Q: The target is bacterial 6,7-dimethyl-8-ribityllumazine synthase: MSRFLIVEARFYDHLNDMLVAGARAALTAAGHQVDVITVPGALEIPGAIALADGAGDYDGYVGIGVVIRGETYHFEIVAGESARGIMALTMDGIAIGNGILTVENEQQALVRADPAQKDKGGEAAKAAIALLKLRERFGA

The starting nanobody, numbered sequentially along its chain, is: EVQLQASGGGLVQAGGSLRLSCAASRSISGALYMGWYRQAPGKQRELVASILSSGSIHYPDSVKGRFAISRDNAENTVYLQMNSLKPEDTAVYYCNTLFDGGRSFWGQGTQVTVSS

The two are predicted to dock like this:
Amino acid sequence: MSRFLIVEARFYDHLNDMLVAGARAALTAAGHQVDVITVPGALEIPGAIALADGAGDYDGYVGIGVVIRGETYHFEIVAGESARGIMALTMDGIAIGNGILTVENEQQALVRADPAQKDKGGEAAKAAIALLKLRERFGA
Amino acid sequence: EVQLQASGGGLVQAGGSLRLSCAASRSISGALYMGWYRQAPGKQRELVASILSSGSIHYPDSVKGRFAISRDNAENTVYLQMNSLKPEDTAVYYCNTLFDGGRSFWGQGTQVTVSS
Repeated sequence: MSRFLIVEARFYDHLNDMLVAGARAALTAAGHQVDVITVPGALEIPGAIALADGAGDYDGYVGIGVVIRGETYHFEIVAGESARGIMALTMDGIAIGNGILTVENEQQALVRADPAQKDKGGEAAKAAIALLKLRERFGA
Repeated sequence: EVQLQASGGGLVQAGGSLRLSCAASRSISGALYMGWYRQAPGKQRELVASILSSGSIHYPDSVKGRFAISRDNAENTVYLQMNSLKPEDTAVYYCNTLFDGGRSFWGQGTQVTVSS
């Protein structure tokens, strides 16, 4: 049994709820404890994970959010920098699953968030579990 | 090990109403997510209503204002009230339930046919 923290950014409440449900289901299926916190936006997810890991209360993390392309370059920055921030943390040995959807429209997000369809929240949780197992295997 | 029984489908004229039921073989009070889906021939299955353990409800634009999802924990049943039905609503309707611990269950489909 390990402790996981879901860090979510809620711009689309229903889509976030679906992603969190999928992630929670996958984590509890593996016998883990799950807490959830909310941050203002996807750009805050990597920093919140870093702060939580520094405090030492959690073994693994799932980042959850929905980024839908709009008119401006803002989408590219949020999608790219949130992913880059998570990647940097994983290269330091922090077990993180990236469940931040980066999509062109709401229908793409819905299919991916739905636990009965693509279940990207559940897939991100499984990725976090896999990284934690690898960290344990390699003594990190 | 959860059986979901969907019922209430049938033939109805445009503008009519139907109420679908999804009866579970055990308590649904612990369900994280419950949803109604439909699949027309040659099309992909699509979500038409969902209700989460929080009570949060979602409808896609194609059915918003016409369909209503509800749950009755005492009867272990989820309902879909479908009003102002259109020929485009013709499909096989399915229910799905996701429980804590990661198991997702599908009901058998019930056919809804809306004639013009």

A: Every structure and binding effect described here is a prediction, not a measurement.

Q: What does L32Y+G101N do to the nanobody?

A: It is predicted to diminish binding. In CDR1, Leu32 packs on the target's Ala25, and Tyr32 reaches Arg24 as well. In CDR3, Asn101 loses the backbone hydrogen bond that Gly101 makes to the target's Thr28, while Asp100 trades its packing and side-chain bond there for a backbone bond. The binder's Ser50 loses a hydrogen bond to His14, and its Ser56 gains one to Asp17. Neither swap can be blamed separately, and the starting design remains the baseline.

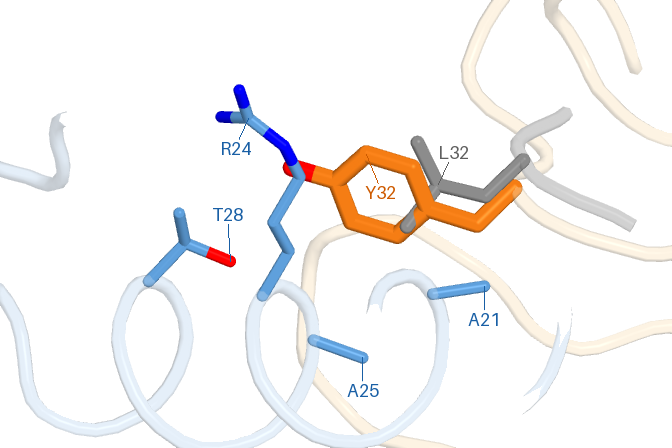
L32Y beside the target's Arg24 and Ala25, with the old side chain gray, the new one orange and target residues blue. Dashes in these pictures mark polar contacts in a single prediction; the description keeps to bonds found in a majority of the models.

Q: How does Y33A+L98F fare?

A: Computed binding goes down sharply, and the mutant has no reliable docked position. In the baseline, Tyr33 of CDR1 lies against the target's Met18 and Pro115 and hydrogen-bonds to Asp114, while Leu98 of CDR3 contacts Ala25 and Pro115. Removing one ring and adding another may disrupt the fit around Pro115 from both sides.

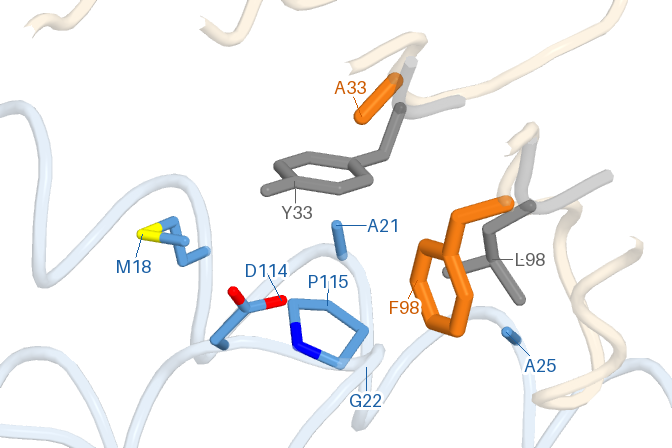
Y33A+L98F overlaid on the baseline pose, near the target's Met18, Ala25, Asp114 and Pro115.

Q: What about G101D?

A: Computed binding is essentially unchanged, so the baseline stays. Asp101 gives up glycine's backbone bond to the target's Thr28 and only grazes Ala29. The binder's Asp100 also loses its side-chain bond and packing at Thr28, and Ser50 its bond to His14. Those contacts seem dispensable here.

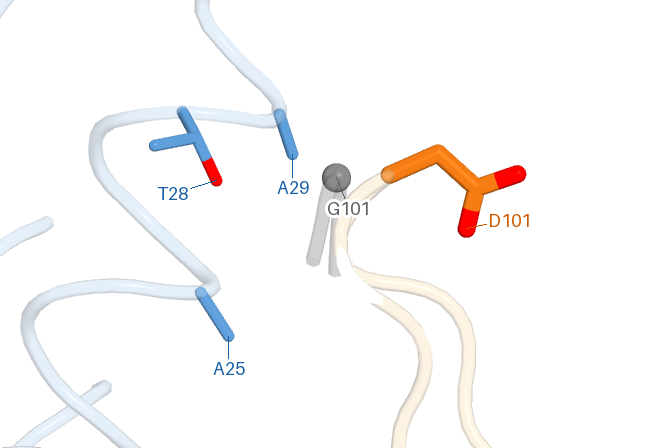
G101D beside the target's Ala25, Thr28 and Ala29.

Q: And L98F by itself?

A: This swap is predicted to diminish binding greatly. Phe98 keeps leucine's contacts with the target's Ala25 and Pro115 and adds Gly22. However, the binder's Leu32 comes off Ala25, and Gly102 loses its backbone-to-backbone hydrogen bond with that residue. The ring probably takes up too much room against the helix and displaces its neighbors.

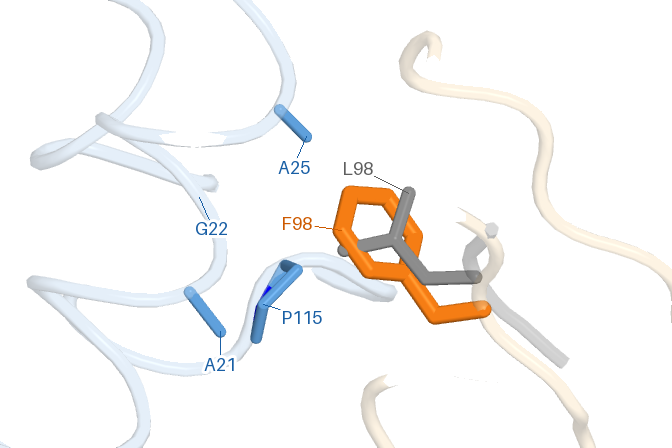
L98F among the target's Ala21, Gly22, Ala25 and Pro115.

Q: What happens with L32F+G102F?

A: Computed binding falls steeply, with no dependable pose. Both original residues meet the target's Ala25, Leu32 through its side chain and Gly102 through its backbone. Two added rings may crowd this close approach, though their separate effects are unknown.

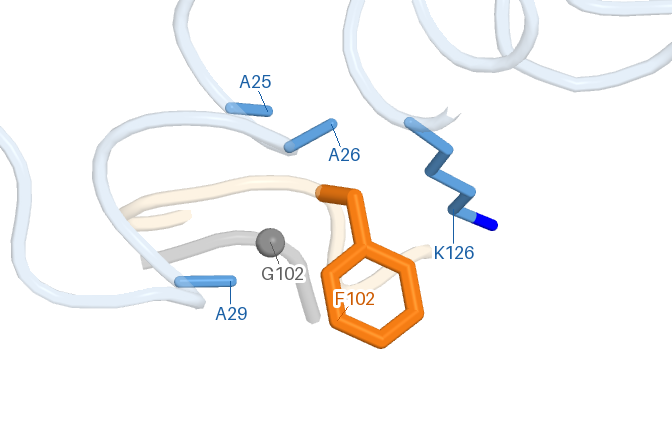
G102F overlaid on the baseline pose, near the target's Ala25, Ala26, Ala29 and Lys126.

Q: How does L98D compare with the baseline?

A: It is predicted to diminish binding severely, and the nanobody cannot be placed with confidence. The target's Ala25 and Pro115 suit a nonpolar side chain like Leu98. Aspartate would likely bury a charge there without a partner.

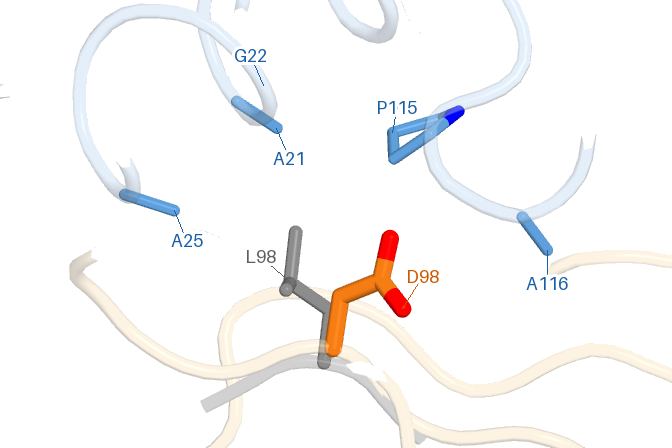
L98D overlaid on the baseline pose, near the target's Ala21, Ala25 and Pro115.

Q: What does Y33F do?

A: Computed binding goes up, and this mutant becomes the baseline. Phe33 keeps the packing on the target's Met18 and Pro115, losing only the hydroxyl and its hydrogen bond to Asp114. That bond may not repay the cost of stripping water from the hydroxyl, especially as the binder's Tyr37 already bonds to Asp114.

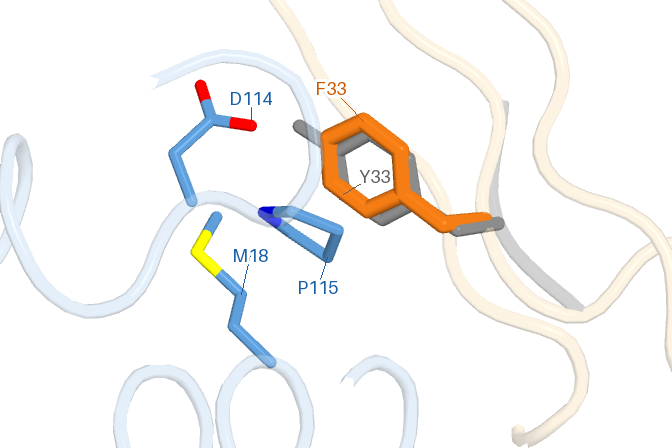
Y33F beside the target's Met18, Asp114 and Pro115.

Q: How about S54L+N96K?

A: The pair is predicted to diminish binding heavily and leaves the pose uncertain. Ser54 in CDR2 has no consistent target contact, whereas Asn96 in CDR3 rests against the target's Ala116. A long, charged lysine may fit poorly there, but Leu54 cannot be ruled out as a cause.

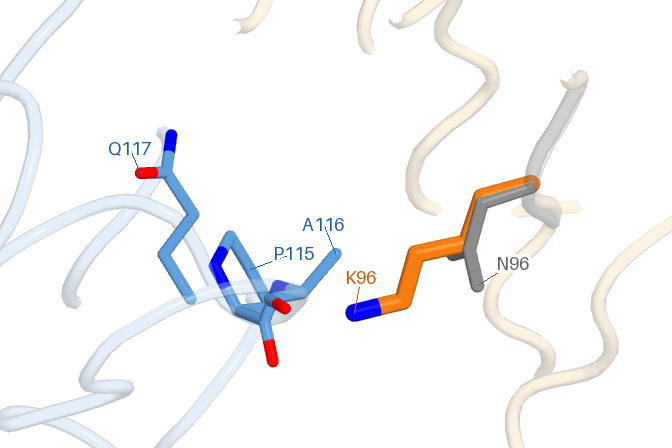
N96K overlaid on the baseline pose, near the target's Pro115, Ala116 and Gln117.

Q: And S50H+N96S?

A: Computed binding goes down a long way. In CDR2, Ser50 only brushes the target's Met18, while His50 packs on both His14 and Met18. Ser96 keeps little of asparagine's contact with Ala116. Elsewhere in the binder, Leu98 picks up Ala21 and Ser104 picks up Ala116, but Gly102 loses its backbone bond to Ala25. The added contacts may reflect a shifted, poorer fit, and either swap could be responsible.

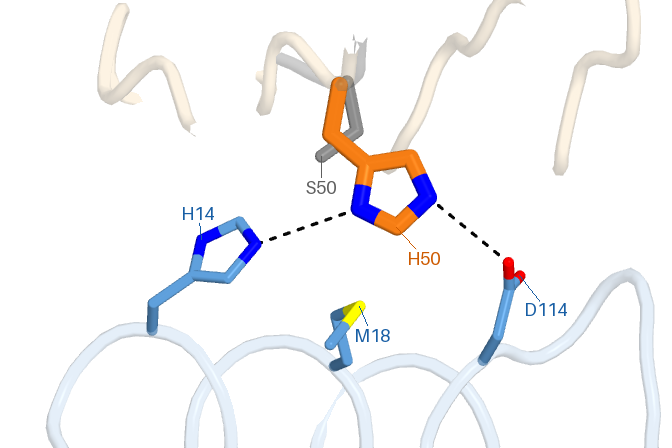
S50H beside the target's His14, Met18 and Asp114.

Q: What is the effect of D100L?

A: It is predicted to diminish binding drastically, and no convincing pose emerges. Asp100 packs on the target's Thr28 and hydrogen-bonds to it, which a leucine side chain cannot do. Yet G101D loses that bond at no evident cost, so the contacts do not fully explain this result. Aspartate may also help shape the CDR3 turn.

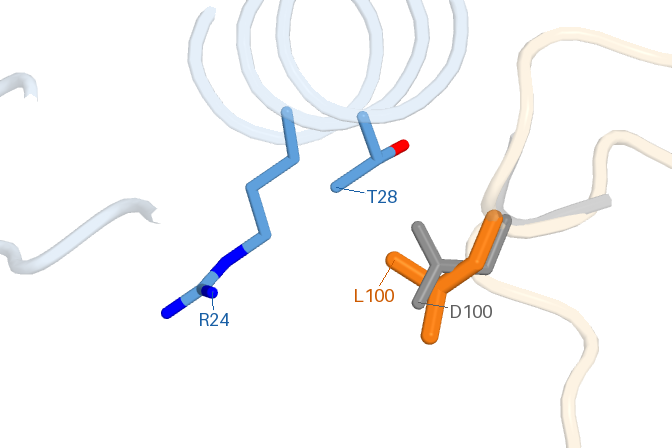
D100L beside the target's Arg24 and Thr28.

Q: What does L98D do now that the baseline carries Phe33?

A: Computed binding again drops sharply, without a trustworthy pose. The change at position 33 does not appear to make a charge any more acceptable where Leu98 meets the target's Ala25 and Pro115.

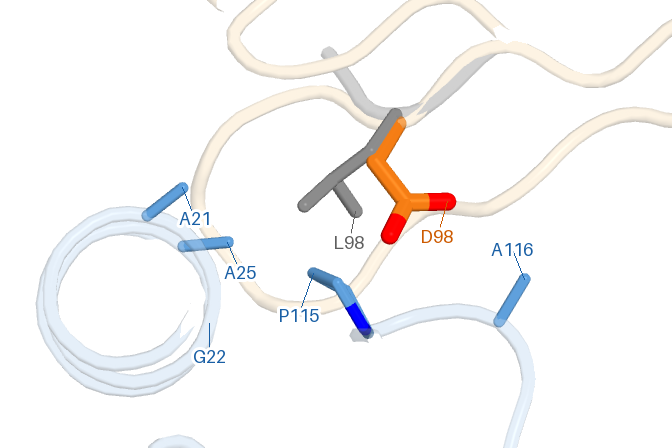
L98D overlaid on the baseline pose, near the target's Gly22, Ala25 and Pro115.

Q: How does H58Y+G101D fare?

A: It is predicted to boost binding, and both swaps join the baseline. In CDR2, His58 packs only on the target's His14 at this stage, while Tyr58 also covers Met18 and Leu110. Asp101 loses glycine's backbone bond to Thr28 and just skims Ala25 and Ala29. The binder also loses Asp100's side-chain bond to Thr28 and Gly102's backbone bond to Ala25. Since G101D alone is neutral in the starting design, the larger ring covering nonpolar surface is the likelier source of the gain, although H58Y is not tried alone.

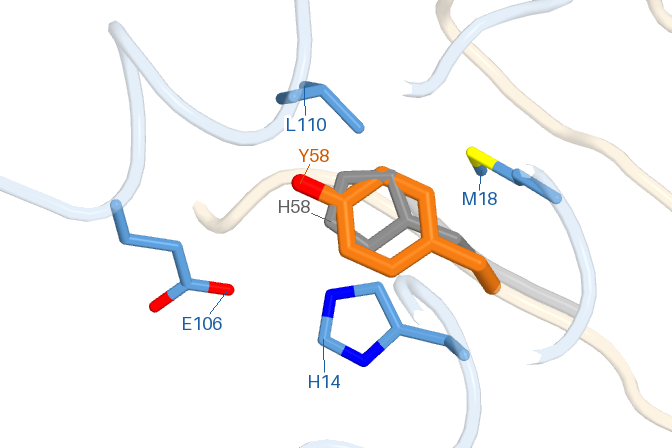
H58Y among the target's His14, Met18, Glu106 and Leu110.

Q: What about L98N?

A: Computed binding goes down markedly, and the placement becomes unreliable. Leu98 now sits against the target's Ala21, Ala25 and Pro115. Asparagine is uncharged and close to leucine in size, so polarity itself seems unwelcome on this patch.

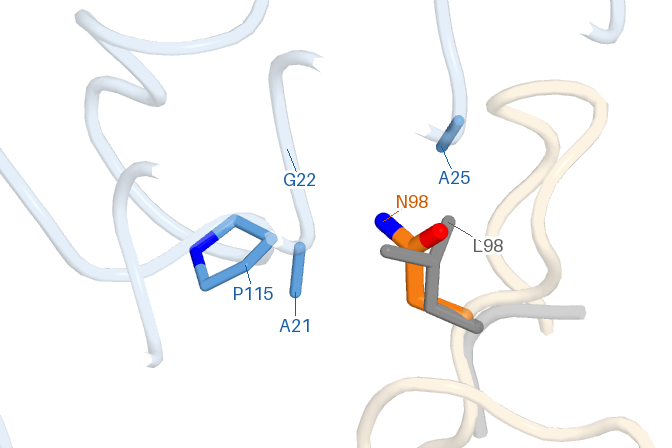
L98N overlaid on the baseline pose, near the target's Ala21, Ala25 and Pro115.

Q: What happens with F33Y?

A: The reversal is predicted to diminish binding, so Phe33 stays. Tyr33 regains the hydrogen bond to the target's Asp114 and packs on Met18 and Pro115 as phenylalanine does. The plain ring is thus favored in two backgrounds, a reminder that an extra hydrogen bond need not be a net gain.

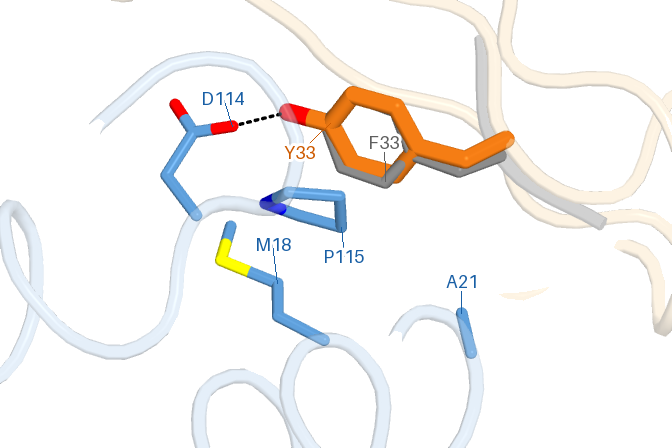
F33Y beside the target's Met18, Asp114 and Pro115.

Q: And F33Y+L52I?

A: Computed binding holds about level, and the baseline is kept. Tyr33 again bonds to the target's Asp114. In CDR2, Ile52 packs on Asp17 as Leu52 does, while the binder's Ser56 loses its hydrogen bond to Asp17. Because F33Y alone is unfavorable, isoleucine appears to make up the difference, though the contacts do not show how.

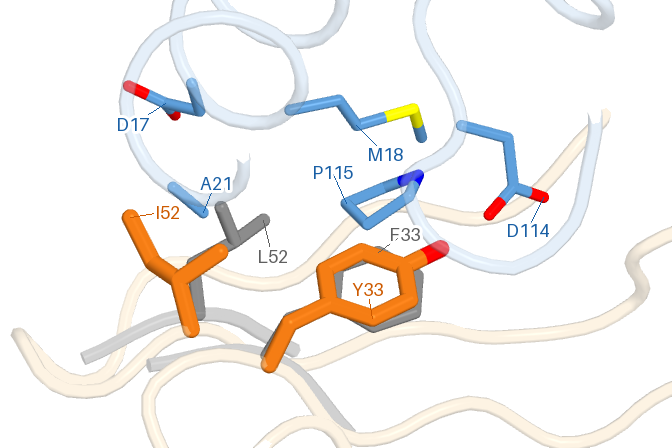
F33Y+L52I near the target's Asp17, Met18, Asp114 and Pro115.

Q: What does D100S+G102K do?

A: It is predicted to diminish binding greatly, with no well-defined pose. In the baseline, Asp100 bonds to the target's Thr28 through its backbone, and Gly102 lightly touches Ala25 and Ala29. Serine could in principle keep that bond, so the cause may be an altered loop shape or lysine's bulk near the helix. This mutant cannot separate the two.

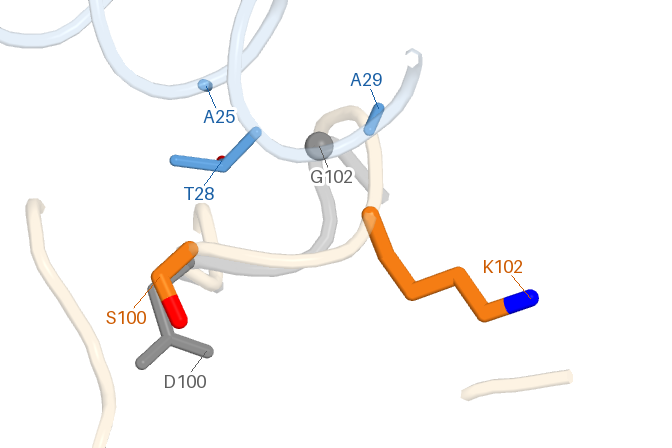
D100S+G102K overlaid on the baseline pose, near the target's Ala25, Thr28 and Ala29.

Q: How does L52V compare?

A: Computed binding goes up, and Val52 enters the baseline. It still packs on the target's Asp17, while the binder's Ser56 loses its bond there, so the contacts do not account for the gain. Valine and isoleucine both branch next to the backbone, which may suit this position better than leucine's shape.

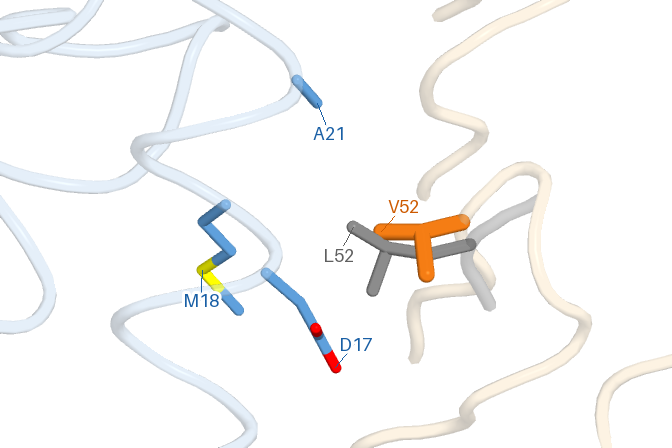
L52V beside the target's Asp17, Met18 and Ala21.

Q: Which design comes out best overall?

A: The one carrying Y33F+L52V+H58Y+G101D. It has a confidently modelled interface and is predicted to bind far better than the starting nanobody.

Its sequence is: EVQLQASGGGLVQAGGSLRLSCAASRSISGALFMGWYRQAPGKQRELVASIVSSGSIYYPDSVKGRFAISRDNAENTVYLQMNSLKPEDTAVYYCNTLFDDGRSFWGQGTQVTVSS

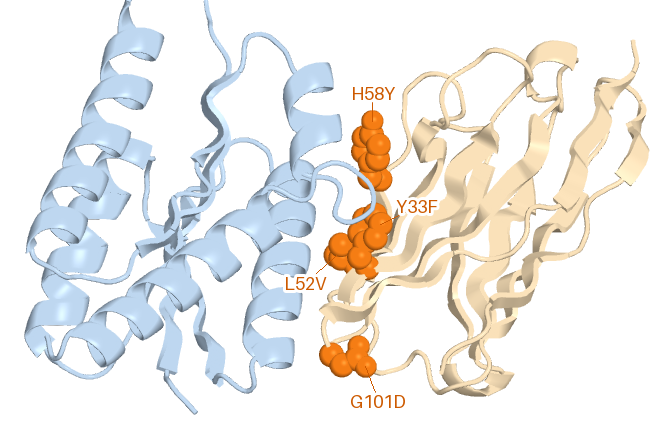
The whole final complex, with the target pale blue, the binder pale orange and the side chains that differ from the start as orange spheres.

Q: What does this target want from a binder?

A: The predictions favor snug, mostly nonpolar packing on the target's helix from His14 to Ala29, on Leu110, and on the loop from Asp114 to Ala116. Binder position 98 wants leucine against Ala25 and Pro115, as the larger, charged and polar replacements all fare far worse. Position 33 prefers phenylalanine to tyrosine beside Pro115. Tyrosine at 58 appears to suit His14, Met18 and Leu110, and a compact valine at 52 suits the spot beside Asp17.

Around these, the best design retains Leu32 on the target's Arg24 and Ala25, Asp100 at Thr28, and Asn96 on Ala116. Its framework contributes Tyr37 on Asp114 and Ala116, and Trp106 on Ala116, though neither is varied. Binder position 101 tolerates aspartate.

The predictions argue against leucine at 100 and, less certainly because those swaps come in pairs, against bulk at 32, 50 or 102 and against replacing Asn96. They also give no reason to chase contacts for their own sake, since every improvement here gives up a hydrogen bond.